User: A phenylalanine sits among glutamates on a helix of the epoxyqueuosine reductase QueH from Desulfuromonadales. How does this nanobody meet that surface?

Target: MENRKTSGDLRIPGGARRLVLHCCCAPCAGGILETLTGSGVEVFLFFYNPNIHPRDEYLRRKEEMKAFAARLGVVVVDADYAPEAWFGAVDGLEDTPERGERCQTCFRMRLEATAEYAEFHGFEVFATTLGISRWKDLEQVNAAGHAVAARHAGVSFWPVNWRKQGGAQRMLEVTRREGFYQQPYCGCVFSLRDANRRRVEKGQEIIDRDISECDA

Starting nanobody: QVQLQESGGGLVQAGGSLRLSCAASGRGFYNLHIGWFRQAPGKEREFVTAIMRFTSDTNYADSVKGRFTISRDNAKNTAYLQMNSLKPEDTAVYYCAGGKSVHLRSVSDVDYWGQGTQVTVSS

Backbone model:
Amino acid sequence: MENRKTSGDLRIPGGARRLVLHCCCAPCAGGILETLTGSGVEVFLFFYNPNIHPRDEYLRRKEEMKAFAARLGVVVVDADYAPEAWFGAVDGLEDTPERGERCQTCFRMRLEATAEYAEFHGFEVFATTLGISRWKDLEQVNAAGHAVAARHAGVSFWPVNWRKQGGAQRMLEVTRREGFYQQPYCGCVFSLRDANRRRVEKGQEIIDRDISECDA
Amino acid sequence: QVQLQESGGGLVQAGGSLRLSCAASGRGFYNLHIGWFRQAPGKEREFVTAIMRFTSDTNYADSVKGRFTISRDNAKNTAYLQMNSLKPEDTAVYYCAGGKSVHLRSVSDVDYWGQGTQVTVSS
Repeated sequence: MENRKTSGDLRIPGGARRLVLHCCCAPCAGGILETLTGSGVEVFLFFYNPNIHPRDEYLRRKEEMKAFAARLGVVVVDADYAPEAWFGAVDGLEDTPERGERCQTCFRMRLEATAEYAEFHGFEVFATTLGISRWKDLEQVNAAGHAVAARHAGVSFWPVNWRKQGGAQRMLEVTRREGFYQQPYCGCVFSLRDANRRRVEKGQEIIDRDISECDA
Repeated sequence: QVQLQESGGGLVQAGGSLRLSCAASGRGFYNLHIGWFRQAPGKEREFVTAIMRFTSDTNYADSVKGRFTISRDNAKNTAYLQMNSLKPEDTAVYYCAGGKSVHLRSVSDVDYWGQGTQVTVSS
């Protein structure tokens, strides 16, 4: 029995057939994009990720995402990097745990930009790929999306759970098929720091990145 | 808490060009959509153009499309208005505007105003 969604099963708010979709990387977005385009939904893929450090890691994730989107004929909106804005927003939250207040601020910032783009260009709906990982707090992501939508009366947030109805398996299948880069940390210098602390505790090799440009 | 200051206004003959600058001081320039409004003598202040903070998408009033170009340089906290093929009808005080609203098309959308710079186009 197939449990894949069709266009009639997606339940996009207001029956919209176009939307703005925030994304951070190809593994998280790949299966989602195939599902949406296969159902006839017009997707504007919004790449705004000031949280990915260092710049070389940001560029690697961005260029892979753009290459995959191009193969699917999906428009990519390549927003300004602006890591200084991100560091300003999380000032004082450097030592909070992952999935804590820093990550809440990070999600809100990226989804705010997504909603603004949607509003400016006359889209009625925005969504995000951020919640597809079973280890990420979907409720936290959706709370950020709802809070953002409340400030932008012209747009609705689609609080879809991309992991359901075979979505998590589809993500893994597309990632393997395409040979996508599998990121070893969420993206920010503080997530890199925390991942490396855990690796040292377990006797594992650290993730080596040149973060001298990130004078946070 | 952004302060906006225009420069580059002056007297120019019809068909000529001017470039206006809008320099921001204080923090938060990159958090604002930036636009230009103008006010001719005896008329209400009207929208000219705006540029979006994240993607640099732009919009223009019909009367200036193809002749005016807005741009921004976030590293210099500055926005620019290049005005080409100027007409006497473009004579006005030009105001730099900053706003948090993505629509930034009416005076009610503006959170921060500059002091204005006079542009006079002689026939």

Advisor: That residue is the target's F120, with positions counted straight along each chain and no antibody numbering scheme. The binder's M52 and D57 in CDR2 and V102 in CDR3 surround it. Along the same helix, binder H33 hydrogen-bonds to E116, R53 forms a salt bridge with E116, and H103 hydrogen-bonds to E119. Binder F54 lies against the target's Y48, A113 and E116.

Every structure and binding change here is a computational prediction, unconfirmed by measurement. Each mutant is compared with the baseline, the best design up to that point.

User: Does M52V/D57K improve complementarity with the target?

Advisor: No, predicted binding worsens sharply. In the baseline, both CDR2 residues touch the target's F120, and D57 hydrogen-bonds to H121. The mutant has no reliable pose, so its contacts are unknown. Valine may be too short, or lysine a poor partner for histidine, but the edits cannot be separated. Neither is kept.

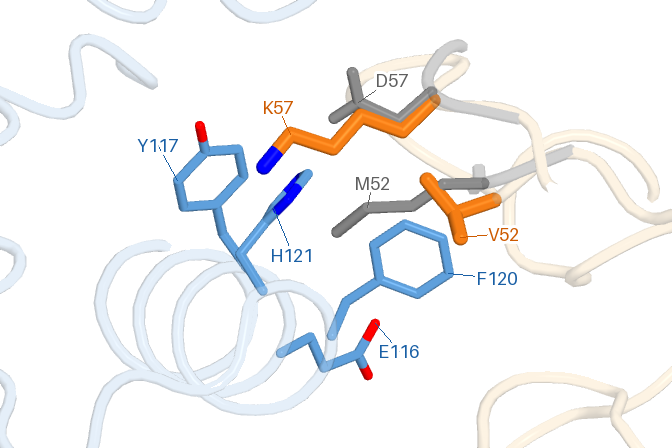
M52V/D57K laid onto the baseline pose near E116, Y117, F120 and H121, with old side chains gray, new ones orange and target residues blue. Here and below, any dashes link polar atoms that lie close in one sampled model; the text follows the consensus of the predictions, so the two can differ.

User: Is F54Y likely to hurt the interaction?

Advisor: No, it is predicted to help, and it joins the baseline. Like phenylalanine, this CDR2 tyrosine rests against the target's Y48, A113 and E116 and makes a backbone-to-backbone hydrogen bond with D80. A hydroxyl may suit the partly polar surroundings, but no new contact at this position explains the gain.

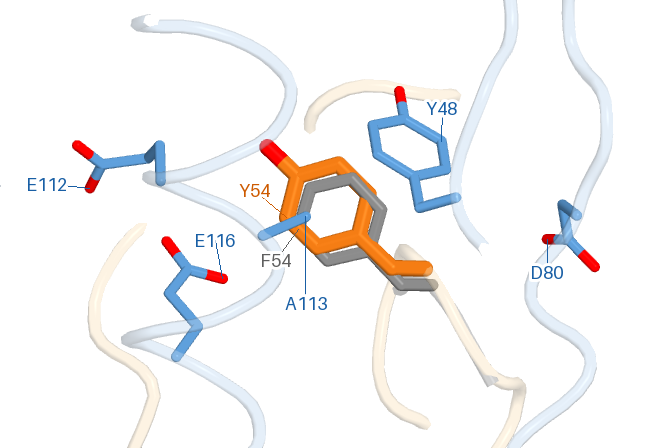
F54Y beside target Y48, D80, A113 and E116.

User: Would you expect D57N to help the binder engage the target?

Advisor: No, it should hinder engagement severely. Aspartate touches the target's F120 and hydrogen-bonds to H121, whereas asparagine only grazes Y117 and H121. Binder S56 gains a hydrogen bond to D80, but Y30, T55 and V102 lose contact with E84, A79 and E119, respectively. Since the two side chains are nearly the same size, the carboxylate itself probably matters. D57 stays.

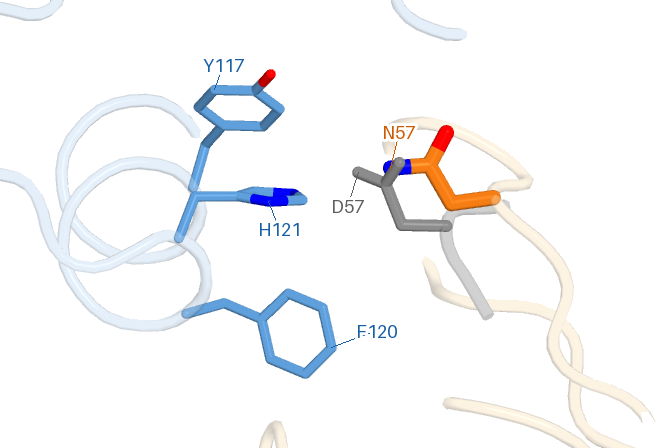
D57N near target Y117, F120 and H121.

User: Does D57E/V102Y make for a better fit?

Advisor: No, modelled binding worsens, and both edits are dropped. The longer glutamate keeps the hydrogen bond to the target's H121 but leaves F120. In CDR3, Y102 also leaves F120, while still touching E116 and now hydrogen-bonding to E119. Its neighbor H103 loses its hold on E119, and S56 gains a bond to D80. Either edit could be responsible.

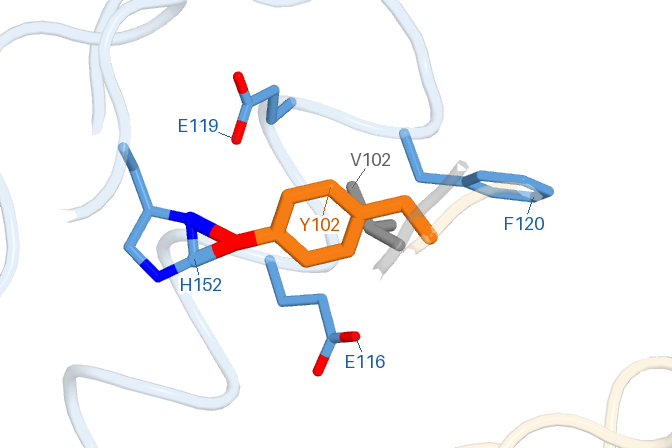
V102Y near target E116, E119 and F120.

User: Is Y30W/Y54S likely to weaken the interaction?

Advisor: Yes, the prediction is weaker binding, so the baseline stands. In CDR1, tryptophan shifts position 30 from the target's E84 and A85 to A85 and G88. Serine at 54 preserves the backbone bond to D80 but gives up the ring's contacts with Y48, A113 and E116. Binder H33 also loses its bond to E116. The missing ring is a plausible cause, though W30 may contribute.

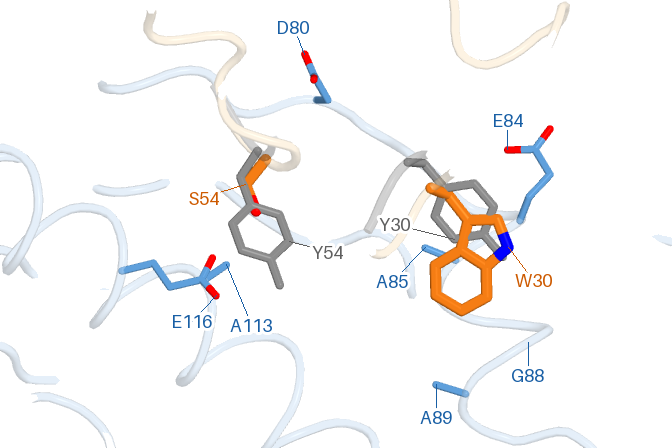
Y30W/Y54S among target D80, E84, A85, G88, A113 and E116.

User: Would M52W help engagement?

Advisor: No, it should be a large setback, and M52 remains. Tryptophan touches the target's F120 just as methionine does, while binder T55 loses a baseline contact with F46. A rigid double ring may displace CDR2 where a flexible chain fits, though the contacts reveal little for so large a drop.

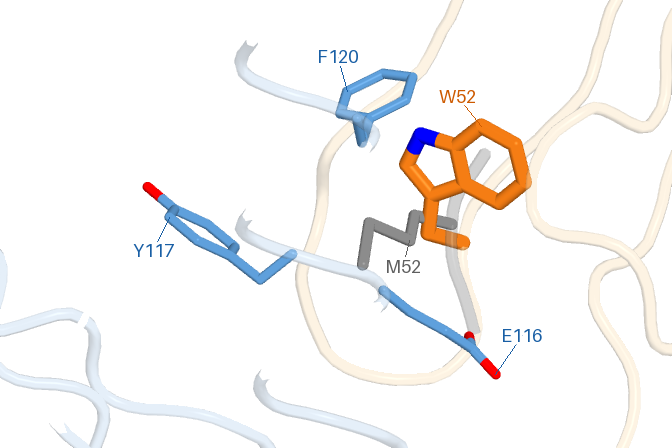
M52W near target E116, Y117 and F120.

User: Does Y54D improve complementarity?

Advisor: No, computed binding is far worse, and the edit is discarded. No dependable pose emerges. Aspartate removes the ring that lies against the target's Y48 and A113, and would put a negative charge near D80 and E116. Lost packing and repulsion are both reasonable suspects.

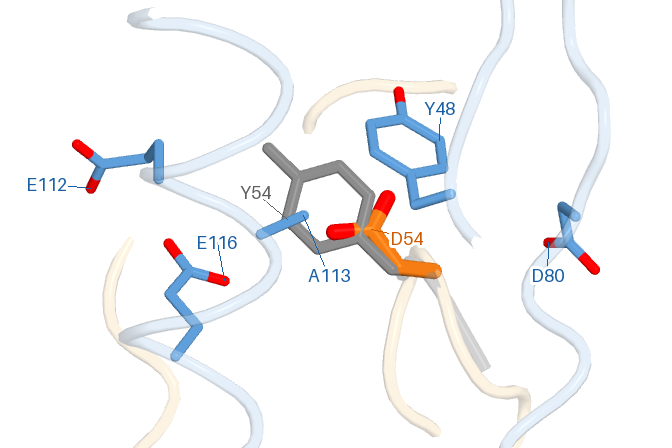
Y54D laid onto the baseline pose near target Y48, D80, A113 and E116.

User: Is D57S likely to hurt?

Advisor: Yes, it likely does, so aspartate stays. Serine retains both the contact with the target's F120 and the hydrogen bond to H121. The losses appear farther off, between binder Y30 and E84 and between binder H33 and E116. A neutral hydroxyl may anchor the loop less firmly than a carboxylate, but the local contacts do not show why.

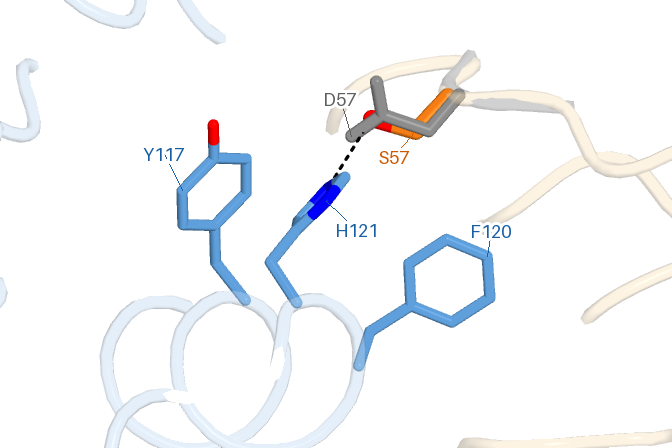
D57S beside target Y117, F120 and H121.

User: Would you expect Y54F/H103K to help?

Advisor: No, it should hinder engagement greatly, and neither edit is kept. The restored phenylalanine makes the same contacts as tyrosine, although binder T55 comes away from the target's F46. Histidine at 103 lies against E119 and hydrogen-bonds to it, while lysine scarcely reaches it despite the opposite charge. Phenylalanine is already the less favored ring at 54, so lysine cannot take all the blame.

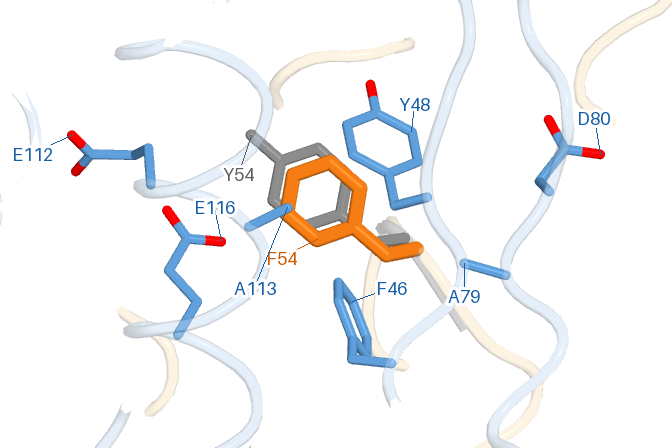
Y54F near target F46, Y48, D80, A113 and E116.

User: Does V102Y on its own improve the fit?

Advisor: No, predicted binding worsens, and the baseline is unchanged. Valine touches the target's E116, E119 and F120, and tyrosine here keeps only the last two. Binder H103 again loses both its packing and its hydrogen bond with E119. That now happens in both Y102 mutants, suggesting that the large ring crowds the histidine out.

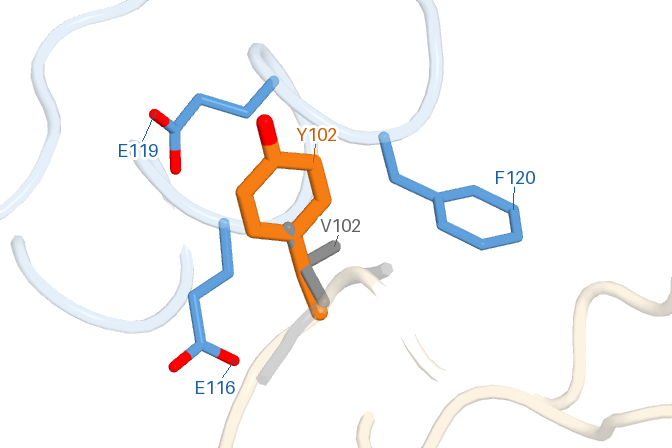
V102Y against target E116, E119 and F120.

User: Is T58V likely to hurt the interaction?

Advisor: No, the interaction probably stays about the same, and the edit is not adopted. Either side chain at this CDR2 position only brushes the target's F120. Exchanging a hydroxyl for a methyl preserves the shape and seems to matter little at the edge of the interface.

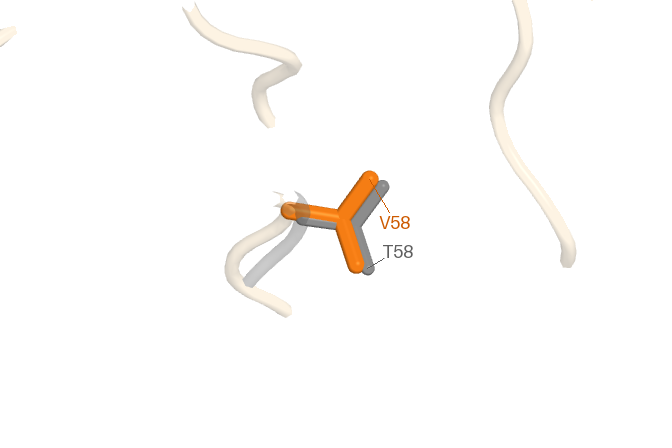
T58V, with no target residue close enough to be drawn.

User: Would V102G help the binder engage?

Advisor: Yes, it should help, and it enters the baseline. Glycine gives up valine's contacts with the target's E116, E119 and F120 and makes no lasting ones of its own, but binder H103 now settles against F120. The hydrogen bonds from H33 to E116 and from H103 to E119 disappear, as does the contact between T55 and A79. Taken with V102Y, this suggests that room for H103 matters more than the contacts position 102 makes itself.

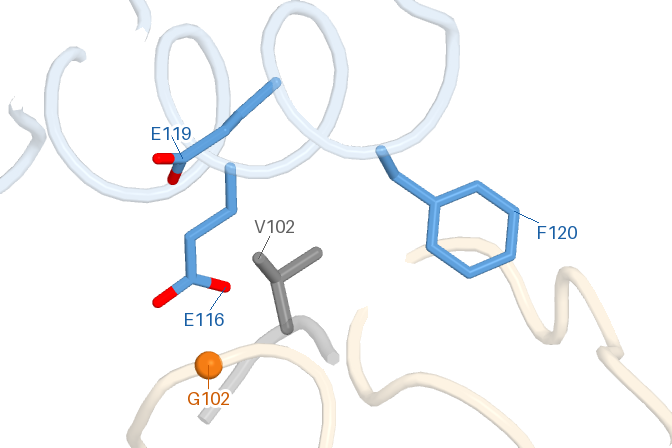
V102G near target E116, E119 and F120.

User: Does R53N improve complementarity?

Advisor: No, modelled binding falls steeply, so R53 stays. The CDR2 arginine's salt bridge with the target's E116 gives way to a faint touch on D80. Binder Y54 gains a hydrogen bond to E116 and T55 moves from F46 to A79 and Y117, while H103 loses F120. These rearrangements apparently cannot replace a long, positive side chain on this acidic surface.

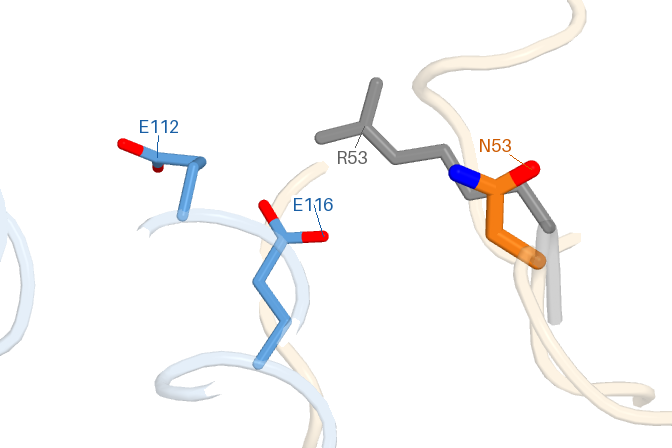
R53N near target E112 and E116.

User: Is Y30V/K100T likely to hurt?

Advisor: No, it is expected to help, and both edits go into the baseline. Valine keeps tyrosine's contacts with the target's E84 and A85, and neighboring binder N31 now reaches A85 too. In CDR3, threonine at 100 only skims E116, as lysine does. A smaller residue at 30 may let CDR1 sit closer, but neither edit can be credited alone.

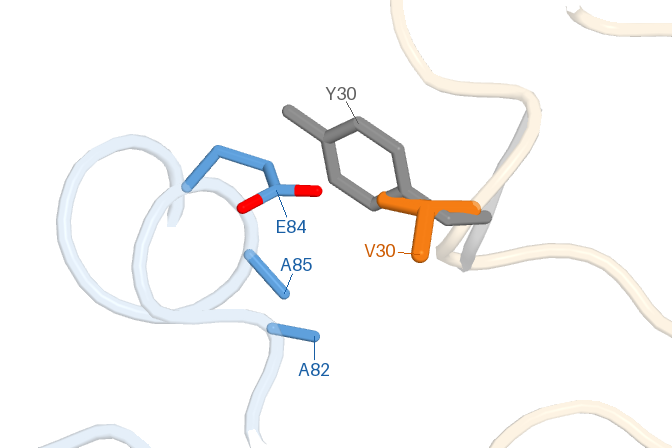
Y30V beside target A82, E84 and A85.

User: Would you expect Y54W/T58L to help?

Advisor: No, it should hinder engagement badly, and both edits are left out. Tryptophan keeps tyrosine's contacts with the target's Y48 and A113 and the backbone bond to D80. Leucine, like threonine, hardly meets F120. Binder N31 loses A85, but that does little to explain the size of the drop. Extra bulk at either position could be the cause.

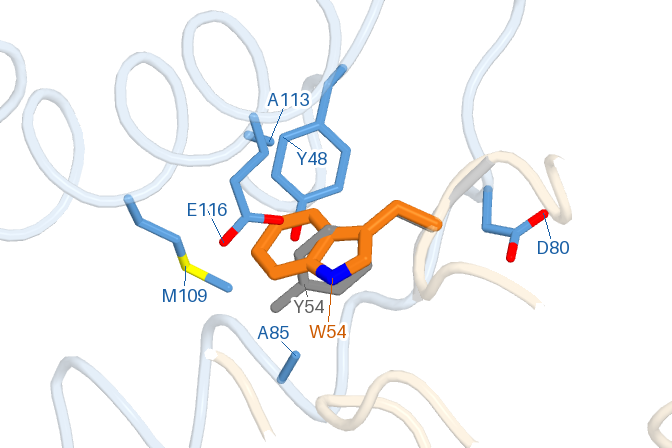
Y54W among target Y48, D80, A85, M109, A113 and E116.

User: Does H33S improve the fit?

Advisor: No, predicted binding is much worse, and H33 is retained. In this baseline the CDR1 histidine only grazes the target's E116, and serine makes no stable target contact. Yet binder N31 loses A85, and H103 loses both F120 and a hydrogen bond it now makes to the E116 backbone. H33 may therefore support the surrounding loops.

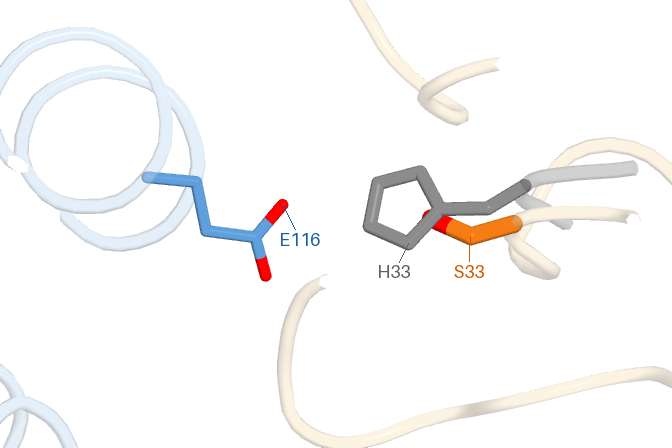
H33S near target E116.

User: Which design comes out best overall?

Advisor: The one carrying Y30V/F54Y/K100T/V102G, which has a confidently modelled interface and is predicted to bind far better than the start.

Final nanobody: QVQLQESGGGLVQAGGSLRLSCAASGRGFVNLHIGWFRQAPGKEREFVTAIMRYTSDTNYADSVKGRFTISRDNAKNTAYLQMNSLKPEDTAVYYCAGGTSGHLRSVSDVDYWGQGTQVTVSS

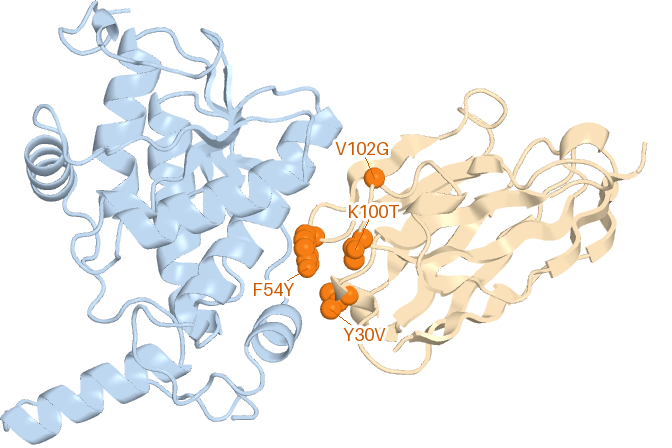
The whole final complex, with the target pale blue, the binder pale orange and side chains that differ from the start as orange spheres.

User: What does this target want from a binder?

Advisor: The predictions favor a close fit around the target's F120, supplied by binder M52, D57, N59 and H103. They favor flexible methionine at 52, arginine at 53 to pair with E116, and aspartate at 57 to bond with H121. Tyrosine suits 54, where its ring meets Y48 and A113 and its backbone meets D80, while adjacent T55 touches F46.

Histidine is favored at 103, against E119 and F120, with glycine at 102 apparently giving it room and histidine at 33 seemingly providing support. Valine suffices at 30 against E84 and A85, though its benefit is seen only together with T100.

The predictions argue against bulky rings at 52 or 102, an acid at 54, neutral replacements for R53 or D57, and shrinking H33. Serine or tryptophan at 54 and lysine at 103 also fare poorly, but only as parts of paired edits.